The target is an ArsR-type helix-turn-helix domain protein from the Terrabacteria group.

Target sequence: MNQSYLDSNNMGKTTRFLNGLSDPMRLQILSILGKKGRMNVGEISSNFKISRPAISHHLRILKDAGIVQYEKTGQEVYYWMDQDYIVYHLRNLANEMSSFSK

Starting design, an 83-residue minibinder: NLLERAVEEFARLSPEDQRRELAEAIRRAEELIPRTNLSEKIKAELREILRELESSPPENPEYAYMIIQAIVDFLAVVVEPSQ

Predicted structure:
């Protein structure tokens, strides 16, 4: 593995994390997950008027940002908010700000 | 794009108004924390992050504001509905 600096990889994850929280629909999806916990895509989509594929698209963005976790159980895919990771990432952002302050 | 717009508006402020907006955003986050069902471990960590941001004048205030607004947005989605 190239020993190039891991900080540049963290900045890419930081951008994805912030972008994940930057959409009103994604915030509404997170609100439902925060209230009800672990849900499959069908359960999530029943709360919204947009199509199930559109909900799946938003969930994929949230997953790639690390904001939600997912698990495939049988034929269902379940999602939940990863609060520990969200806060861990916020901590990383704050630490990176200190390193940029020179 | 909501976060991007907020940061763009913040960037246009004078340095004095930016300091005021940062302080207000921190107070908003601190106000929201006890209204959430987050674990006490998570609440404590968020408070520590906010304290560190408040006590260290940021050389990049837009970046600090972005972090604080991300915290506010996250807290707002996990606030208990009894408010």
């Amino acid at each position: 593995m190239n020993q190039s600096y891991l900080d540049s990889n963290n900045m890419g994850k930081t951008t994805r994390f912030l972008n994940g929280l930057s959409d009103p629909m994604r915030l509404q999806i997170l609100s439902i997950l925060g209230k009800k916990g672990r849900m499959n895509v069908g359960e999530i989509s029943s709360n919204f008027k947009i199509s199930r594929p559109a909900i799946s698209h938003h969930l994929r963005i949230l997953k790639d940002a690390g904001i939600v976790q997912y698990e495939k159980t049988g034929q269902e895919v379940y999602y939940w908010m990863d609060q520990d990771y969200i806060v861990y990432h916020l901590r990383n952002l704050a630490n990176e700000m200190s390193s940029f302050s020179k | 794009n909501l976060l991007e717009r907020a940061v763009e508006e913040f960037a246009r402020l004078s340095p004095e108004d930016q300091r005021r907006e940062l302080a207000e955003a921190i107070r908003r986050a601190e106000e929201l924390i006890p209204r959430t069902n987050l674990s006490e471990k998570i609440k404590a960590e968020l408070r520590e992050i906010l304290r560190e941001l408040e006590s260290s004048p940021p050389e990049n205030p837009e970046y600090a504001y972005m972090i604080i607004q991300a915290i506010v947005d996250f807290l707002a989605v996990v606030v208990e509905p009894s408010q």

The structures are models, and computation rather than measurement decides whether a substitution strengthens, weakens or maintains binding.

The binder rests mainly on its third and fourth helices. Helix 3 follows the target helix running from Q83 to M97, with binder I42, L46 and I49 making nonpolar contacts and binder E45 and E52 forming salt bridges to target R91. Helix 4, from Y63 to V78, crosses a largely hydrophobic target surface that includes L18, L27, I86, L90, L93 and M97. Near the binder's N-terminus, L2 and L3 meet target L18, S22 and P24. Every substitution below is in the binder and is made on the running best, initially this design.

Is Y63F bad news for binding?

Prediction: No, neither good nor bad. Binder Y63, on helix 4, lies against target M97. Phenylalanine keeps that contact and adds target L93, so the hydroxyl seems dispensable here. The starting design remains the running best.

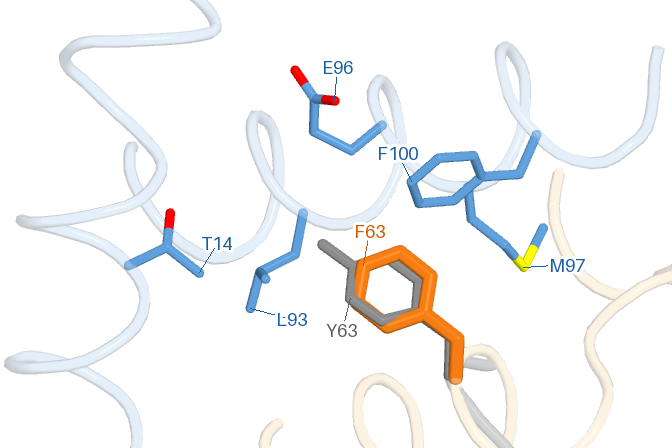
Y63F near target L93, E96 and M97, with the old side chain gray, the new one orange and target residues blue. Here and below, any dashes link polar atoms that lie close in one sampled model; a bond that most other predictions lack is treated as absent in the text.

How does E45L+E52A stack up against the running best on binding?

Prediction: Far behind it. Both helix 3 glutamates paired with target R91, and E45 also touched target V87. With nonpolar replacements, the model cannot place the binder reliably. Leaving the arginine without either acidic partner is a plausible cause, though the two substitutions are not separated.

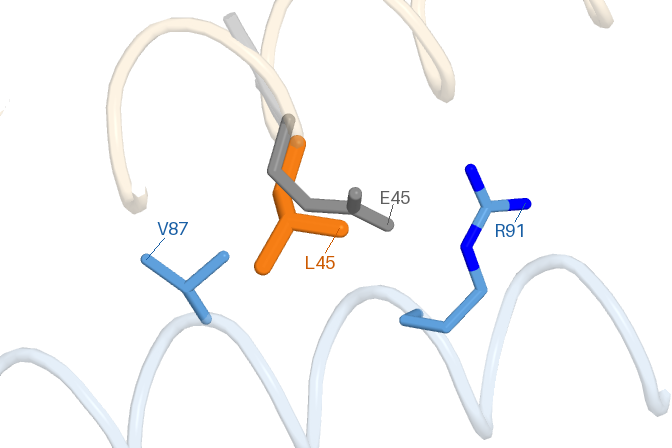
E45L laid onto the earlier design's pose, with target V87 and R91.

True or false: relative to the running best, E45R would favor binding.

Prediction: False; it would strongly disfavor binding. Again no trustworthy binding mode emerges, this time from a single substitution. A positive side chain replaces the acid that paired with target R91, probably turning attraction into repulsion.

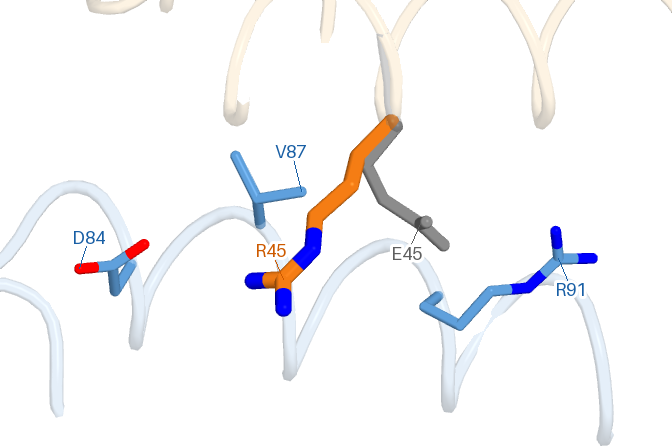
E45R with target D84, V87 and R91.

May I ask whether E45D+S56N+Y63E is bad news for binding?

Prediction: Yes, it's bad news. The shorter binder D45 still bridges to target R91 and touches V87. In a binder loop, N56 gains a hydrogen bond to target K102 where serine had no lasting contact, and binder E63 still meets target M97. These contacts do not explain the decline. A charge beside that methionine may be costly, but no substitution can be singled out.

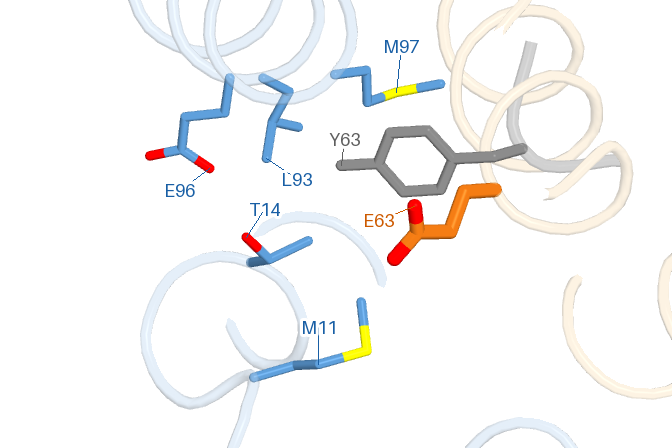
Y63E with target L93, E96 and M97.

Where does I42D stand against the running best on binding?

Prediction: Ahead of it. On helix 3, binder I42 touched target Q83, D84 and V87. Aspartate keeps the last two but brings its negative charge close to D84, which would ordinarily be unfavorable. Meanwhile, binder E45 gains packing against target R91, and binder I49 reaches target A94. The benefit may therefore come from a small resettling of the helix. I42D is carried forward.

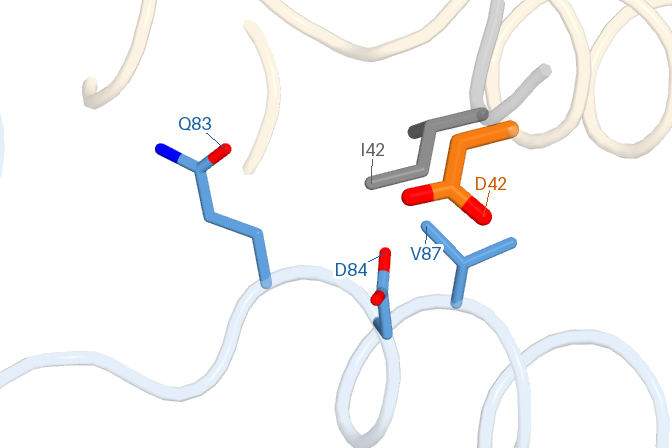
I42D with target Q83, D84 and V87.

True or false: D42L+E52K+E59A would improve binding over the running best.

Prediction: False; binding would be about the same. Binder L42 removes the like-charge pairing and regains target Q83. Binder K52 gives up the bridge to target R91 and only grazes N95, while loop residue A59 loses a faint contact with target S101. The packing gained with I42D disappears, as does a contact between binder V77 and target M81. Gains and losses may cancel, and D42 stays.

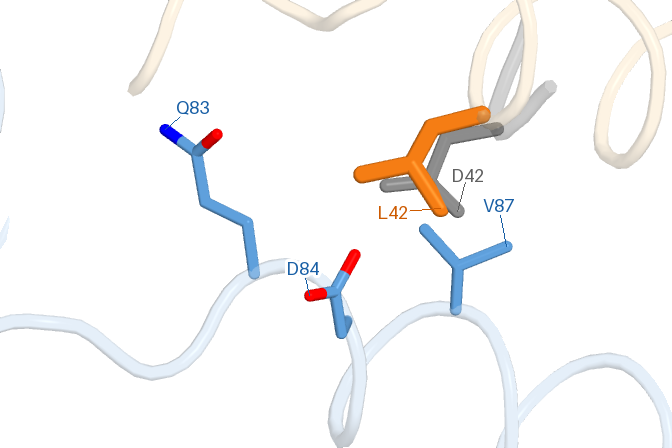
D42L with target Q83, D84 and V87.

Does N60F+Y63S spell bad news for binding?

Prediction: No, neither good nor bad. Binder loop position 60 makes no persistent target contact with either side chain. Serine at binder position 63 still touches target M97, although binder I49 loses target A94. A large ring at 63 appears optional in this combination, which is not kept.

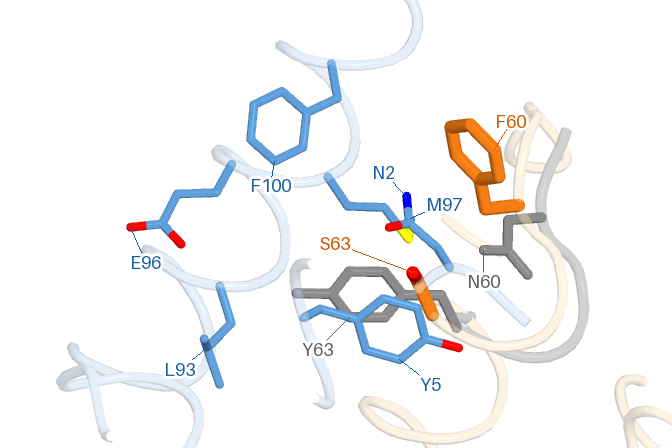
N60F+Y63S with target Y5, L93, M97 and F100.

How does A70T+D73Y compare with the running best on binding?

Prediction: Ahead of it. On helix 4, binder A70 only brushed target L18, L21 and L90, and binder D73 only brushed L21 and L27. Now T70 sits against L18 and L90, and Y73 against L27. Threonine's extra bulk and a ring in place of a charge plausibly suit this leucine-rich surface, though their separate shares are unknown. Both are carried forward.

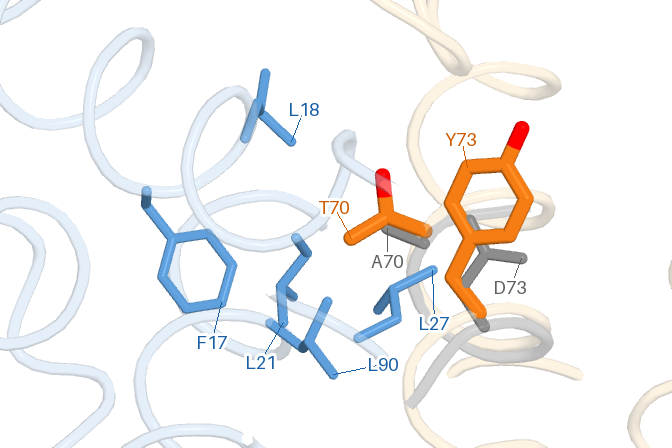
A70T+D73Y with target L18, L21, L27 and L90.

True or false: relative to the running best, Y73W+F74W would favor binding.

Prediction: False; it would strongly disfavor binding. Binder W73 keeps target L27, and W74 adds target M81 and L90 to phenylalanine's contacts with Q83, I86 and V87. However, binder M66 loses target L18 and binder T70 loses target L90. The larger rings may prop helix 4 away from the surface, gaining local contacts at the expense of overall fit.

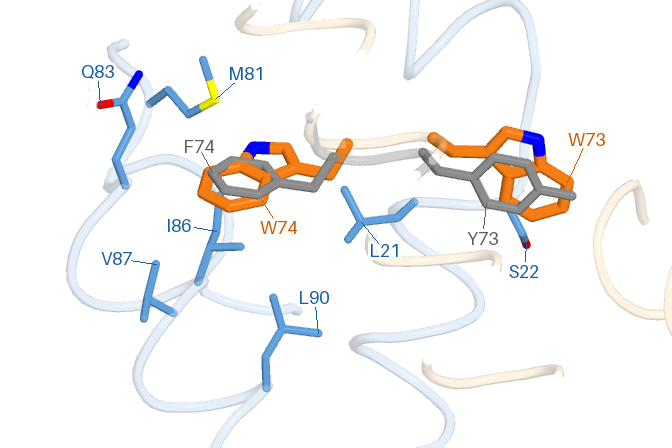
Y73W+F74W with target L21, M81, Q83, I86, V87 and L90.

Would you call E52Q bad news for binding?

Prediction: No, neither good nor bad. Binder Q52 trades the salt bridge for hydrogen bonds to target R91, S98 and the backbone of A94. Binder N1 gains a hydrogen bond to target S22, while binder E45 loses some packing on R91. The neutral amide seems an adequate stand-in for the acid, but the running best keeps E52.

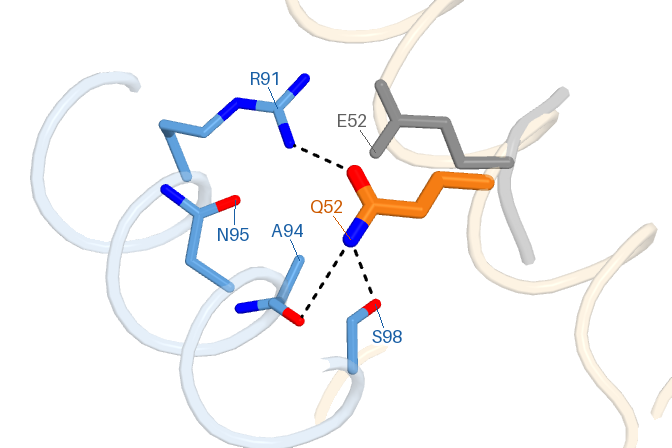
E52Q with target R91, A94, N95 and S98.

How does L46F stack up against the running best on binding?

Prediction: Roughly level. On helix 3, binder L46 touched target V87, and phenylalanine reaches L90 as well. At the same time, binder E45 loses V87 and binder I49 loses L90. The ring seems simply to take over its neighbors' contacts, and it is not kept.

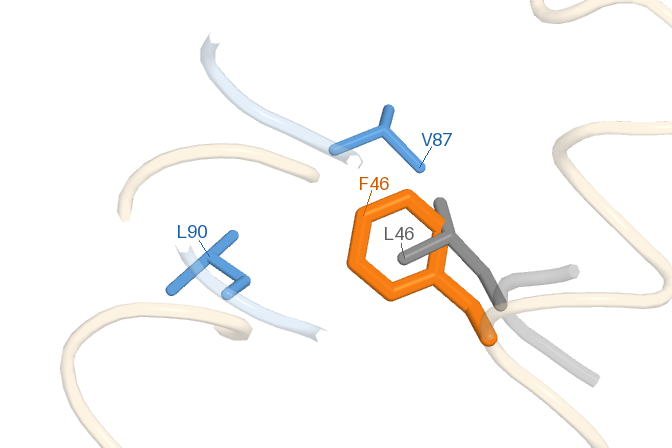
L46F with target V87 and L90.

True or false: F74P would help binding relative to the running best.

Prediction: False; it would hurt binding greatly. Binder F74 rested on target Q83, I86 and V87, and with proline the model finds no dependable docking position. Proline removes the ring and cannot donate a helical backbone hydrogen bond, so both lost packing and a distorted helix 4 could contribute.

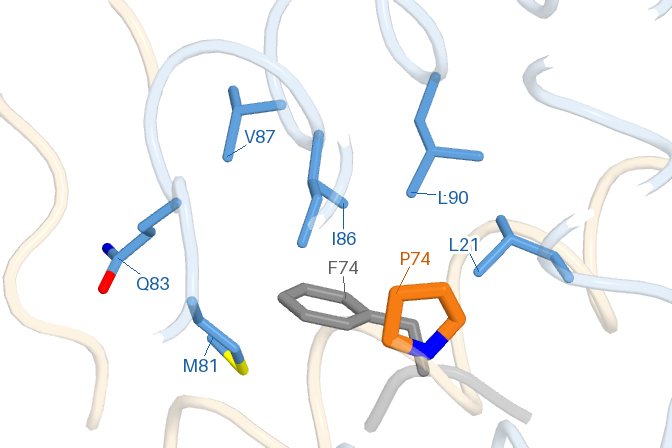
F74P with target M81, Q83, I86, V87 and L90.

Is D42H+I67V+V78N bad news for binding?

Prediction: No, it's good news. Binder H42 replaces the like-charge pairing with a hydrogen bond to target D84 and touches Q83 and V87. At the end of helix 4, N78 keeps target M81 and adds a hydrogen bond to Q83. The smaller binder V67 keeps target L93 but loses M97.

Elsewhere, binder Y63 gains a hydrogen bond to the backbone of target L93, and binder F74 reaches target M81 and L90, while binder E45, L46 and I49 each lose some packing. Better polar pairing around target Q83 and D84 is a reasonable explanation, but the credit belongs to the set. All three are carried forward.

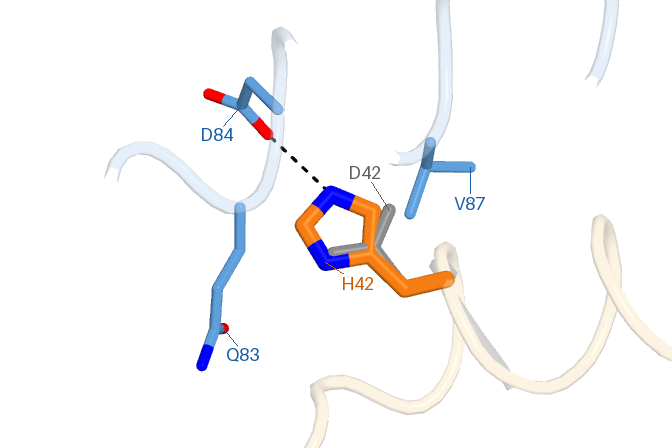
D42H with target Q83, D84 and V87.

How does Y63S+V67I measure up to the running best on binding?

Prediction: Roughly level. Binder S63 loses tyrosine's hydrogen bond and packing with target L93 and scarcely reaches M97, but binder I67 recovers M97. Contact with target L90 passes from binder F74 to I49. Positions 63 and 67, a helical turn apart, may compensate for each other. The running best is unchanged.

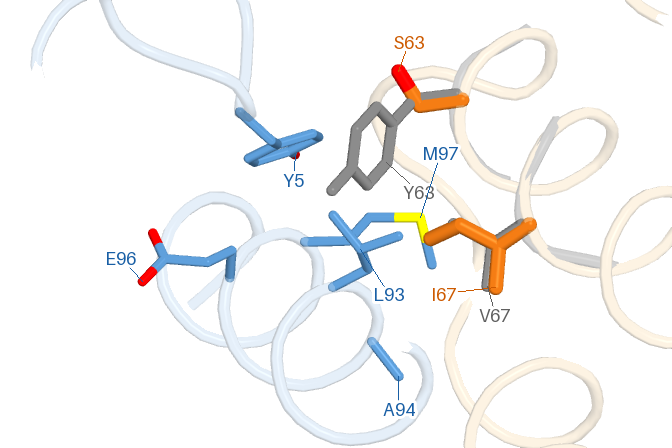
Y63S+V67I with target L93, A94, E96 and M97.

True or false: on the present running best, N60F would favor binding.

Prediction: False; binding would be essentially unaffected. This time the binder's loop phenylalanine does reach target F100, where asparagine had no stable contact. An aromatic contact at the rim apparently adds little, and N60 stays.

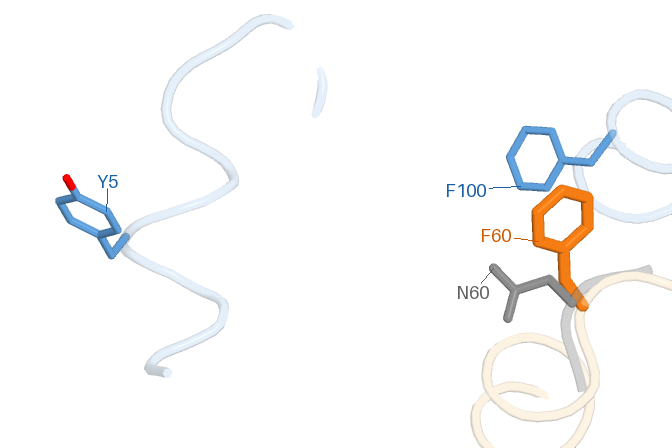
N60F with target Y5 and F100.

May I ask whether L3F+E4D+L38I is bad news for binding?

Prediction: Yes, it's bad news. On binder helix 1, F3 extends leucine's contact with target L18 to L21 and S22, but the shorter D4 loses target L6. In a binder loop, I38 keeps only a glancing touch on target Q83, and binder T70 loses target L18. The new ring may crowd T70, although any of the three substitutions could be responsible.

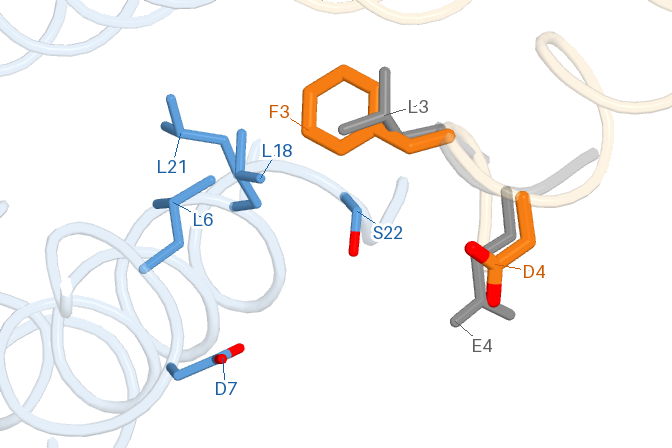
L3F+E4D with target L6, L18, L21 and S22.

How does E52Q+I71T stack up against the running best on binding?

Prediction: Roughly level. Binder Q52 leaves target R91 to hydrogen-bond with N95 and the backbone of A94, and T71 on helix 4 keeps isoleucine's contact with target L90. Binder E45 also loses its bridge to R91, and binder F74 loses L90. New packing by binder L46, I49 and L53 on target V87, L90 and A94, respectively, may compensate. The pair is not kept, but it suggests that the salt bridges are not indispensable.

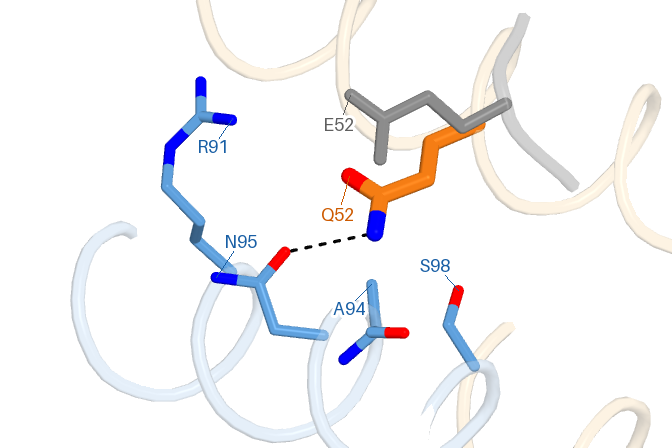
E52Q with target R91, A94, N95 and S98.

The best design overall differs from the start by I42H+I67V+A70T+D73Y+V78N. It is predicted to bind far better, and its interface is modelled with confidence.

Final design: NLLERAVEEFARLSPEDQRRELAEAIRRAEELIPRTNLSEKHKAELREILRELESSPPENPEYAYMVIQTIVYFLAVNVEPSQ

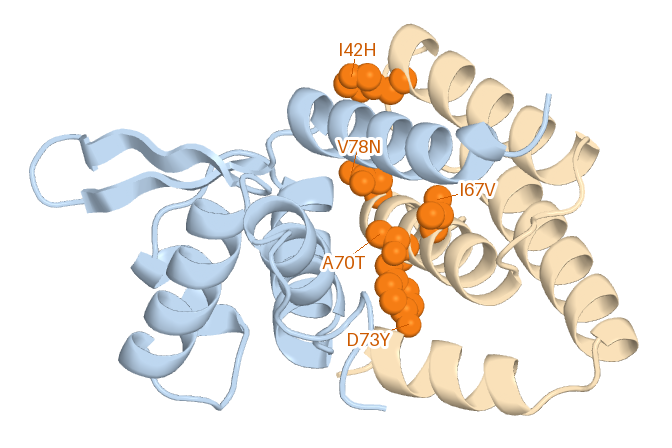
The final complex, with the target pale blue, the binder pale orange and side chains that differ from the start as orange spheres.

For this target, the predictions favor a closely fitted helix 4 across the hydrophobic surface. That means phenylalanine at binder position 74 against target M81, I86, V87 and L90, along with threonine at 70 and tyrosine at 73 against target L18, L90 and L27. At the polar edge, they favor hydrogen-bonding side chains, with binder H42 and N78 meeting target D84 and Q83, though these were tested only as part of a set.

Opposite target R91, the predictions favor keeping glutamate at binder position 45, while 52 also accepts glutamine. Binder positions 46, 60 and 63 allow some variety without a predicted gain. They argue against arginine at 45, nonpolar replacements for both glutamates together, proline at 74 and paired tryptophans at 73 and 74. Extra bulk brings no predicted benefit in the designs where neighboring residues lose their own contacts.